Variants of a minibinder against a class II aldolase/adducin N-terminal domain protein

The starting design is a 65-residue minibinder that lays two helices across its target, a class II aldolase/adducin N-terminal domain-containing protein from Actinomycetes. All structures and binding effects here are computed rather than measured, and may be mistaken.

Target sequence: MRYEAERQLLVETIGDMARWGLIETTGGGLSVRADNGDIIVTATGSAFARWKVSPRDMTVISATGELRERTGGVAPVGALIHMAAYEMFPDCRAIVHAHNAYVLAFASLGMGVPSCVNQLDTLGEVPCLVADDTAVKGGVLSGESDRPPVELPDGIAQRPEIAAVDTYQLIPQLKEKLGPRAGELKRHGLACVLYRHGAFVFARGLTEAVENLARVEMSARTAVFQAILRGGLAGVEPNLLFPEAAASTKQFADA

Starting binder: SRFMPFMLRYLKQLKELYEEDLEEAQEGLKNDGANAEKYKYDIRFYKATIREREILYKLFKKEVQ

Computed backbone of the complex, before any changes:
């Protein structure tokens, strides 16, 4: 089987991410780029078995966009973003995409993830990329956006027009916001979040990509709790045995 | 850029594969009533993703022109 080492690494990594809570059942995906430029991408499975993939559950796309291999009857969703990123970032050898909860706290507001921990400082800015449905409403596909959503039996309503416009708009924004930073892939990698969607991490290897996703999610989580603590500490009863702790609590709550 | 033709090639190949999968699911619905609900789900899914790929193709095709 071609790309046996890459396939095995992808299987092991996505399984570990699922066990660690770094990837969840609504979506996501991993890819690596082989030395010949082929892209090996994890395939989409059912929600019940999504991250129980085998080395055969991969899609292989050539550097020129040829679909060399697909798993089963379902080709991967969203591989187009991976293809674009590998073209933009010559040093990129691995990409991770996931729908992390604390990332989404910021991404749902159109905000990037702040660095609140030493571990994220080295990654630089993690910007939010915003896809706007104005192209759907403003003329490119207007009329088509007036169609009712496609209802799937699992209770999810889909709007293919909006999903397509989001994908289309993301690539130019990725180039604009991260393209000038392509050289950072020689040192520590790049990451971004997508408005109301999730995170993308671009790195020199799959291990580095997963570590950086964990750093982004950890910093996002810390920032959310900082905001809660700053808003909520005013009512906390001080510990009378340790007055220094009481002073710190009040100072944090008042800031 | 030269990357756009590669994206268009991938989108076309995916659409063709989903169209084949759609035909297979439609045939299954006619011939295998025991699995009718699975085929109905698959048909809706393939129709939605074919539409998404068609829209993406149109959007990226304008960039090449």
């Amino acid at each position: 089987m071609r790309y046996e080492a890459e396939r095995q690494l992808l299987v092991e990594t996505i399984g570990d991410m699922a066990r660690w809570g770094l990837i969840e059942t609504t979506g996501g995906g991993l890819s690596v780029r082989a030395d010949n430029g082929d892209i090996i991408v994890t395939a989409t499975g059912s929600a019940f078995a999504r991250w129980k993939v085998s080395p055969r559950d991969m899609t292989v796309i050539s550097a020129t966009g040829e679909l060399r291999e697909r798993t089963g009857g379902v080709a991967p969703v969203g591989a187009l973003i991976h293809m674009a990123a590998y073209e933009m970032f010559p040093d990129c050898r691995a990409i991770v995409h996931a729908h992390n909860a604390y990332v989404l706290a910021f991404a749902s507001l159109g905000m990037g993830v702040p660095s609140c921990v030493n571990q994220l400082d080295t990654l630089g800015e993690v910007p939010c990329l915003v896809a706007d449905d104005t192209a759907v409403k403003g003329g490119v596909l207007s009329g088509e956006s007036d169609r009712p959503p496609v209802e799937l039996p699992d209770g999810i309503a889909q709007r293919p027009e909006i999903a397509a416009v989001d994908t289309y708009q993301l690539i130019p924004q990725l180039k604009e916001k991260l393209g000038p930073r392509a050289g950072e892939l020689k040192r520590h990698g790049l990451a971004c979040v997508l408005y109301r969607h999730g995170a993308f991490v671009f790195a020199r290897g799959l291990t580095e990509a997963v570590e950086n996703l964990a750093r982004v999610e950890m910093s996002a989580r810390t920032a959310v709790f900082q905001a809660i603590l700053r808003g909520g500490l005013a009512g906390v009863e001080p510990n009378l045995l340790f007055p220094e702790a009481a002073a710190s609590t009040k100072q944090f709550a008042d800031a | 850029s030269r990357f756009m033709p590669f994206m268009l090639r991938y989108l076309k190949q995916l659409k063709e594969l989903y169209e084949e999968d759609l035909e297979e699911a439609q045939e299954g619905l006619k011939n295998d009533g025991a699995n009718a609900e699975k085929y109905k789900y698959d048909i809706r899914f393939y129709k939605a993703t074919i539409r998404e790929r068609e829209i993406l193709y149109k959007l990226f095709k304008k960039e090449v022109q």

On the binder's first helix, F3, M7 and Y10 meet the target helix around L80 and M83, while later residues follow the target loops around L67, R70 and A75. The second helix runs from the target loop around P153 to the target helix bearing A164, Y168 and I171. Each variant is made from, and compared with, the best design so far, called the incumbent.

1. What consequence does Y10W have for binding? Predicted binding becomes weaker. Binder Y10 nestles among target I61, G65, A79, L80 and M83. The tryptophan variant cannot be placed reliably, so its contacts are unknown, though the larger ring may simply not fit. The starting design remains the incumbent.

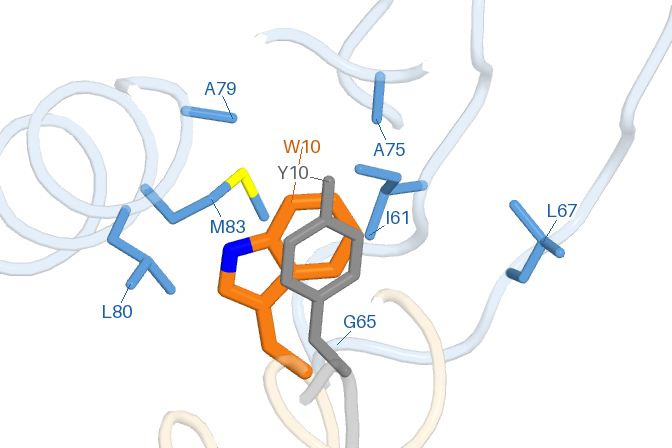
Y10W near target I61, A79, L80 and M83, with the old side chain gray, the new one orange and target residues blue. The close-ups each come from a single predicted structure, whose polar contacts are dashed; a bond that most other predictions lack is treated as absent in the text.

2. What would you expect E63D to do to binding, if anything? Probably nothing, according to the prediction. Near the end of the second helix, glutamate and aspartate both lie against target Y168 and hydrogen-bond to it, so the shorter acid apparently reaches far enough. The incumbent keeps E63.

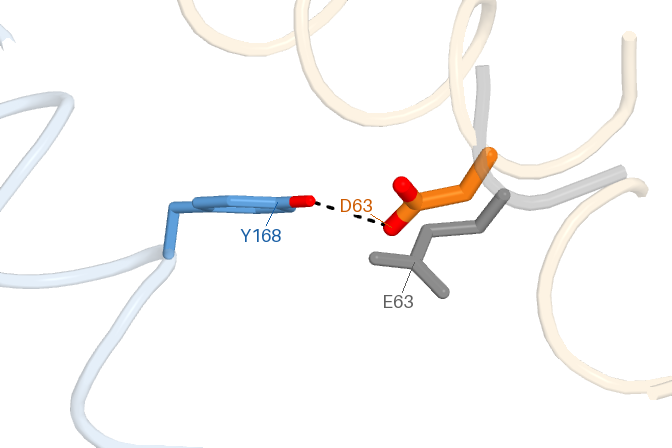
E63D beside target Y168.

3. Is binding diminished in the F6M/D21L variant? No, it is predicted to be greatly enhanced. On the first helix, F6 touches target T64, whereas flexible M6 also reaches M83 and E87. Binder position 21 trades a salt bridge with target R70 for nonpolar contact with V74, and binder L14 and Y18 pick up target V77. Broader hydrophobic packing plausibly explains the gain, though neither replacement is tested alone. Both are carried forward.

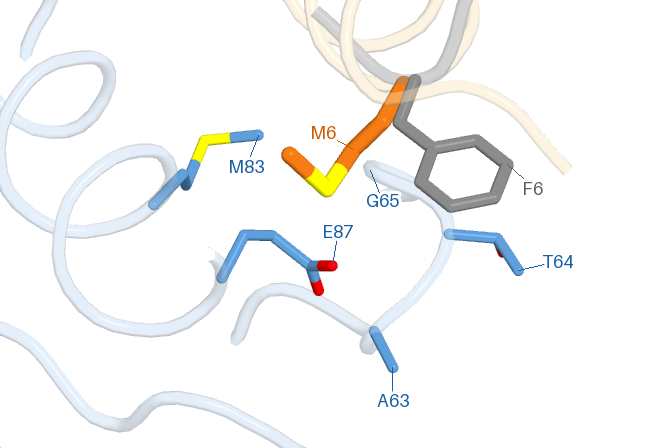
F6M with target T64, M83 and E87.

4. Is I55N expected to increase affinity? No, a large decrease is expected. I55, on the second helix, rests against target E161 and A164, while asparagine only grazes target L141. Binder Y18 also loses its hydrogen bonds to the target backbone. A polar amide seems a poor substitute for a branched hydrocarbon on this surface, and I55 stays.

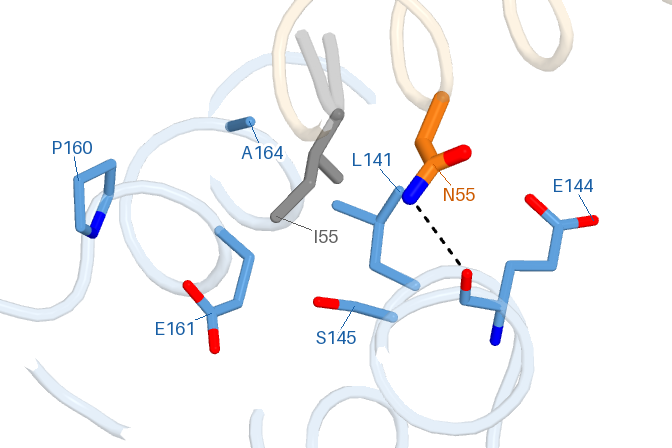
I55N with target L141, E161 and A164.

5. Is the R53I variant going to bind worse? No, better, by the prediction. R53, on the second helix, scarcely reaches target V77, but isoleucine settles against it, even as binder Y18 lets go of that residue. Valine offers a charged side chain nothing to pair with, so a nonpolar neighbor probably suits it better. R53I joins the incumbent.

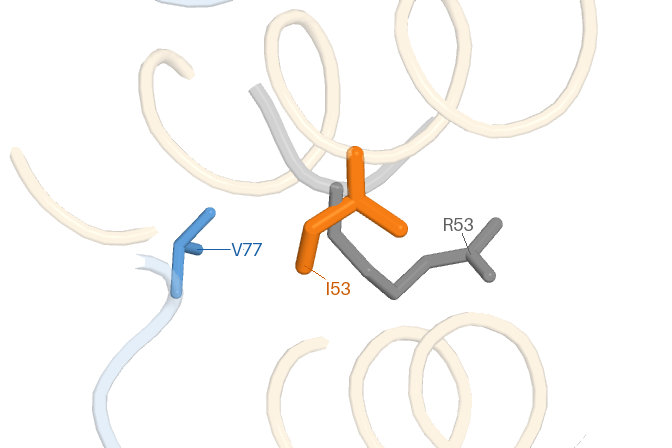
R53I beside target V77.

6. What does E24D/F60V do to binding? Modelled binding becomes much weaker. On the first helix, the shorter D24 loses the salt bridge that E24 makes with target R70. On the second, F60 spans target Y168 and I171, but valine reaches only Y168. Either loss could matter, and this pair cannot tell them apart. Neither replacement is kept.

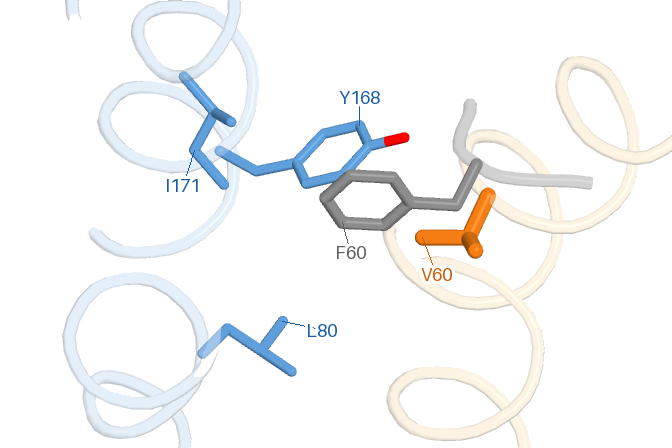
F60V with target L80, Y168 and I171.

7. How would you expect F3Y/E24T to affect binding? Probably very little, the prediction says. At the start of the first helix, F3 touches target E87, and tyrosine adds A84, M88 and I171. Binder T24 gives up the salt bridge to target R70. Unless the tyrosine compensates, that bridge is dispensable, which casts suspicion on F60V in the previous variant. The incumbent stands.

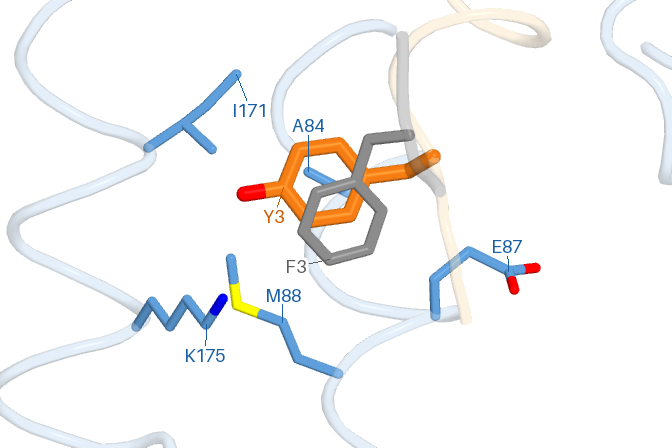
F3Y among target A84, E87, M88 and I171.

8. Is binding diminished by M7A/Q13D? No, the computed binding is enhanced. On the first helix, M7 lies against target L80, M83 and A84, whereas alanine only brushes L80 and M83. Binder D13 keeps the glutamine's hydrogen bond to the backbone of target L67 but leaves target E66, which now forms a salt bridge with binder R9. Binder F3 also gains target M83. These adjustments may outweigh the lost packing, but neither replacement can be credited alone. Both enter the incumbent.

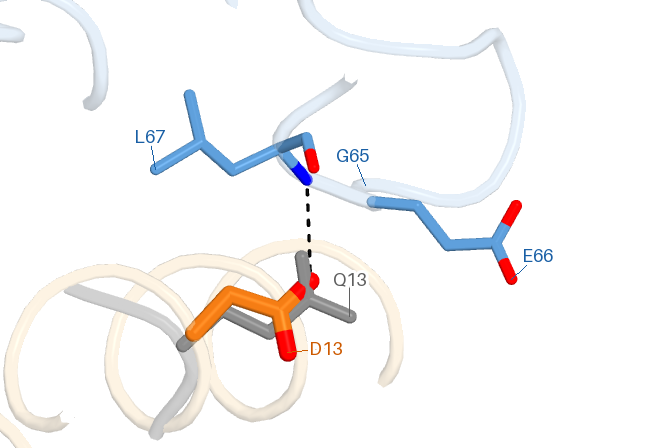
Q13D beside target G65, E66 and L67.

9. Should we expect Y10G/R51Y to increase affinity? No, a large decrease is predicted. Glycine retains a backbone hydrogen bond with target G65 but loses everything the Y10 side chain does among target I61, L67, P76, A79, L80 and M83; it also tends to destabilize helices. On the second helix, Y51 still touches target V150 and P160 but lacks the arginine's salt bridge to E161 and hydrogen bond to the P148 backbone. Both replacements may contribute, and both are dropped.

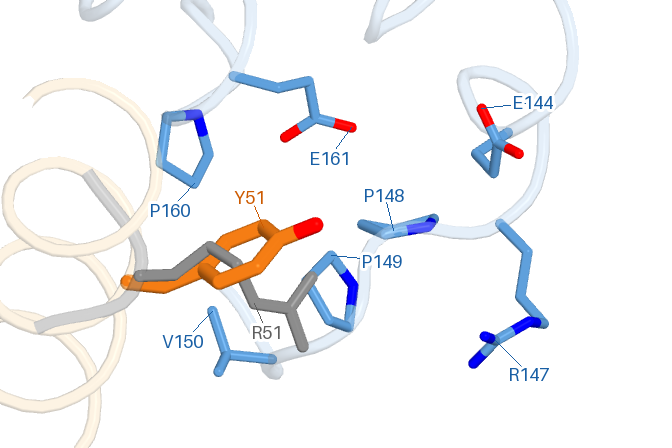
R51Y with target P148, V150, P160 and E161.

10. Will the L17E/K58G variant bind worse? No, about equally in the prediction. On the first helix, E17 keeps the leucine's contact with target L67 but not with R70. On the second, G58 loses the lysine's salt bridge to target E144, along with its closeness to the like-charged R147. Binder R51 takes up target E144, which may offset the loss. The incumbent is unchanged.

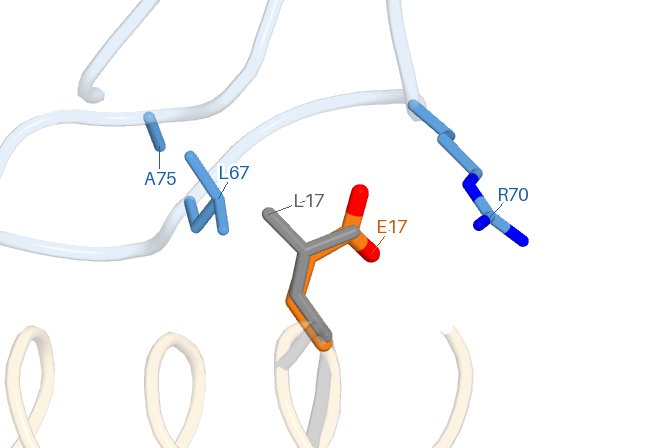
L17E near target L67, R70 and A75.

11. What consequence does R44G/L56F have for binding? It is predicted to weaken. Both positions lie on the second helix. R44 forms salt bridges with target E151 and D154 and lies along L152 and P153, while glycine hardly meets that loop. F56 keeps the leucine's contacts with target A164, T167 and Y168 and adds V77 and L80. Releasing the acidic loop is a plausible cost, although the bigger ring could also crowd the interface. Neither is adopted.

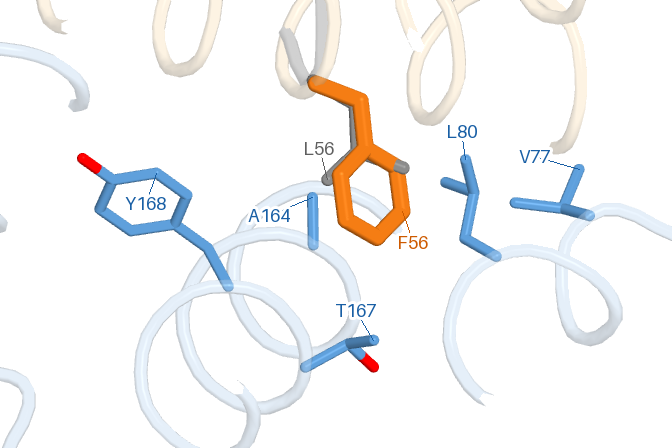
L56F among target V77, L80, A164, T167 and Y168.

12. What would you expect of L14A/E52K? It probably weakens binding, and the predicted loss is large. L14, on the first helix, covers target A75 and V77, but alanine merely skims L67. E52, on the second, fits against target V77, P160, A163 and A164, of which lysine retains only P160. Both positions thus withdraw from target V77, which may loosen the middle of the interface. The incumbent holds.

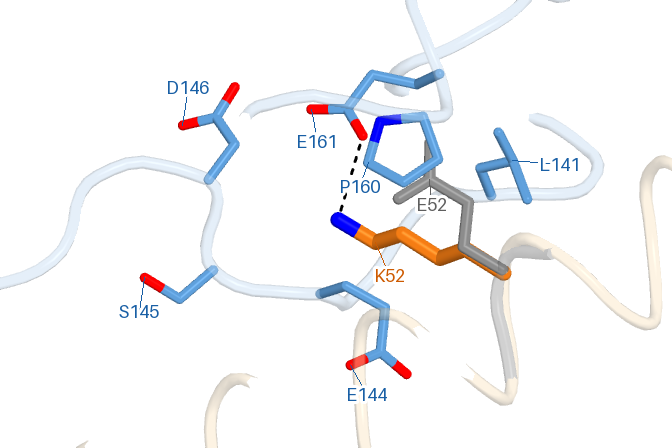
E52K near target E144, P160 and E161, with the old binder laid onto the new pose.

13. Is binding diminished in the E52D/F60I variant? Yes, it is predicted to be. The shorter D52 touches target E161 in place of V77, P160, A163 and A164, so keeping the charge does not keep the fit. Binder I60, like valine earlier, holds target Y168 but misses I171. Lost reach at either position could explain the result, and the variant is set aside.

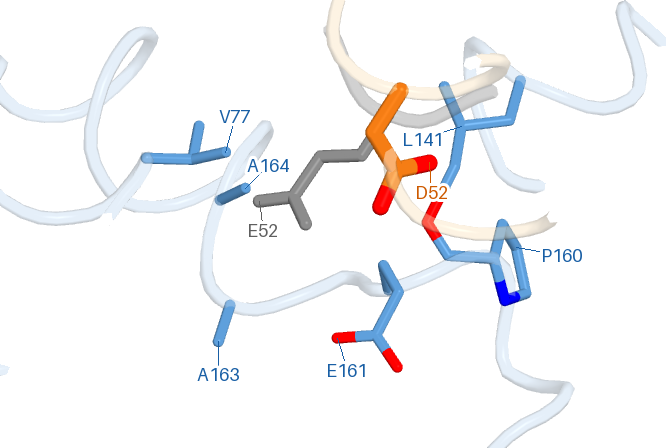
E52D with target V77, P160, E161 and A164.

14. Is F45Y expected to increase affinity? No, essentially no change is expected. F45, on the second helix, touches target T44 and P153, and tyrosine keeps only P153. The added hydroxyl finds no hydrogen bond to the target, and the lost contact appears to matter little. F45 remains.

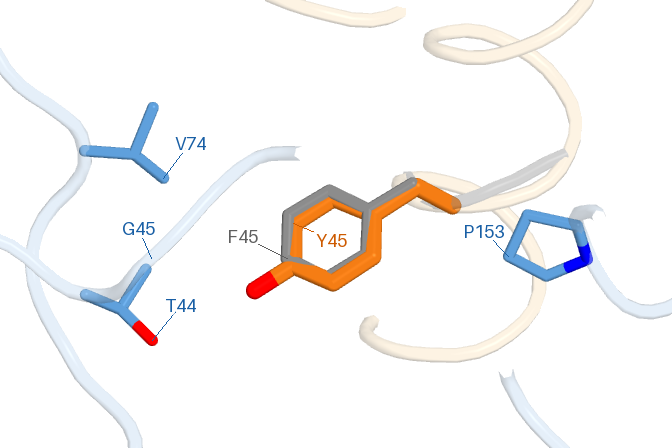
F45Y near target T44 and P153.

15. Is the D13Y variant going to bind worse? No, it is modelled to bind about equally. Tyrosine lies against target E66 and L67 without the aspartate's hydrogen bond to the L67 backbone. Binder R9 exchanges its salt bridge with target E66 for a hydrogen bond to the backbone of T64. This loop seems to accept either arrangement, and the incumbent keeps D13.

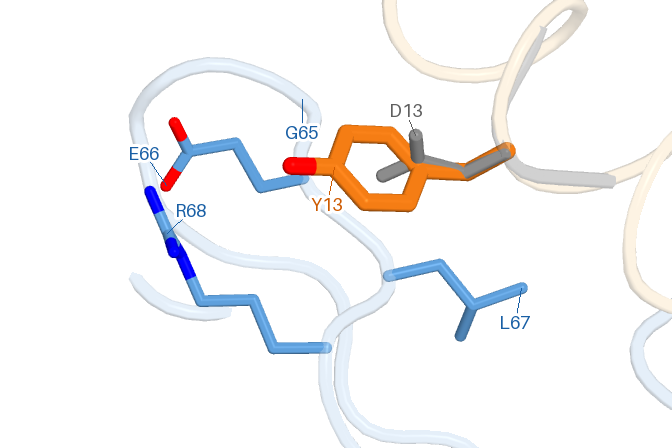
D13Y beside target E66 and L67.

16. What follows for binding from E52F/F60Y? Computed binding becomes weaker. F52 meets the same target residues as the glutamate, V77, P160, A163 and A164, so its contacts do not explain the decline. Binder Y60 keeps target Y168 but loses I171, as valine and isoleucine do. That recurring loss is suggestive, though position 60 never changes alone. Neither replacement is retained.

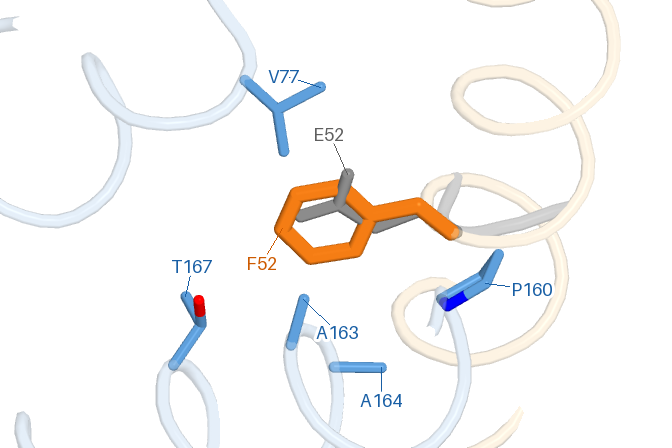
E52F against target V77, P160, A163 and A164.

17. What would you expect D13L/K58E to do to binding strength? Probably weaken it, going by the prediction. L13 touches target E66 but loses the hydrogen bond to L67, and binder E58 has no lasting contact in place of the salt bridge to target E144. Earlier variants tolerate each of these losses, so neither alone is a convincing explanation. They may add up, or an acid near target E144 may be repelled. The incumbent stays.

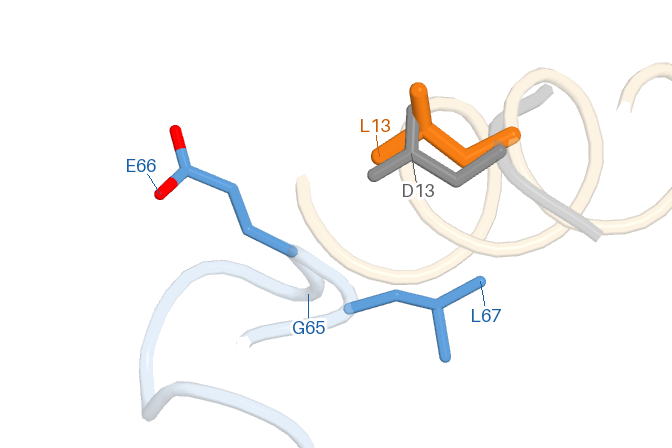
D13L beside target G65, E66 and L67.

18. Is binding diminished by F3Y on its own? No, predicted binding is undiminished, and about the same as before. Both rings rest on target M83, A84 and I171, and tyrosine adds a hydrogen bond to the backbone of target L80. That bond may only repay the cost of taking the hydroxyl out of water. F3 is kept.

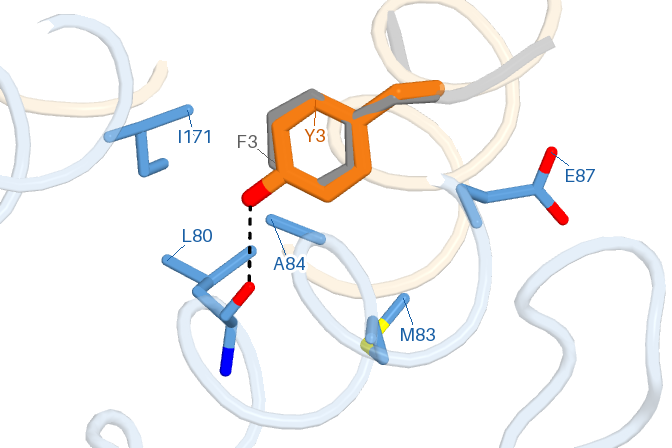
F3Y with target L80, M83, A84 and I171.

The best design overall carries F6M/M7A/Q13D/D21L/R53I. It is predicted to bind far better than the start, and its interface is modelled with confidence.

Final binder: SRFMPMALRYLKDLKELYEELLEEAQEGLKNDGANAEKYKYDIRFYKATIREIEILYKLFKKEVQ

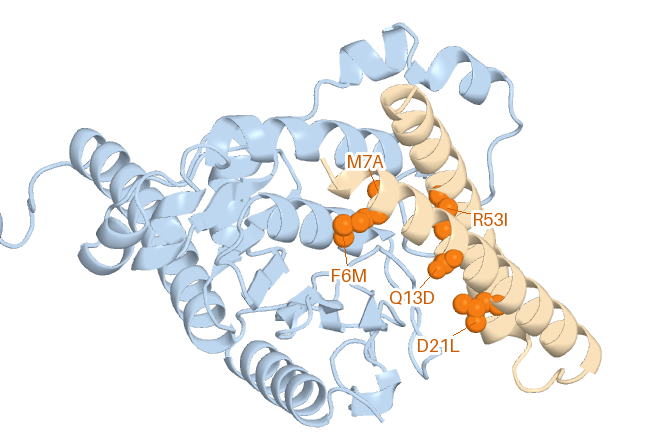
The final complex, with the target pale blue, the binder pale orange and side chains that differ from the start as orange spheres.

What, then, does this target want from a binder? The predictions favor well-fitted, largely nonpolar packing from both helices. On the first, that means tyrosine at 10 among target I61, A79, L80 and M83, and leucine at 14 against target A75 and V77. Methionine at 6 and leucine at 21 are favored as a pair, as are alanine at 7 and aspartate at 13. On the second helix, single replacements support isoleucine at 53 against target V77 and at 55 against target E161 and A164. Paired replacements suggest, less firmly, keeping glutamate at 52, leucine at 56, a phenylalanine at 60 that reaches target I171, and arginines at 44 and 51 facing target E151, D154 and E161.

The predictions leave room for tyrosine at binder positions 3, 13 and 45 and for aspartate at 63, and the salt bridges from 24 and 58 can be lost in some combinations. They disfavor tryptophan at 10 and asparagine at 55, along with variants that strip 10, 14 or 44 down to a tiny residue, replace 52 or 60, or combine leucine at 13 with an acid at 58.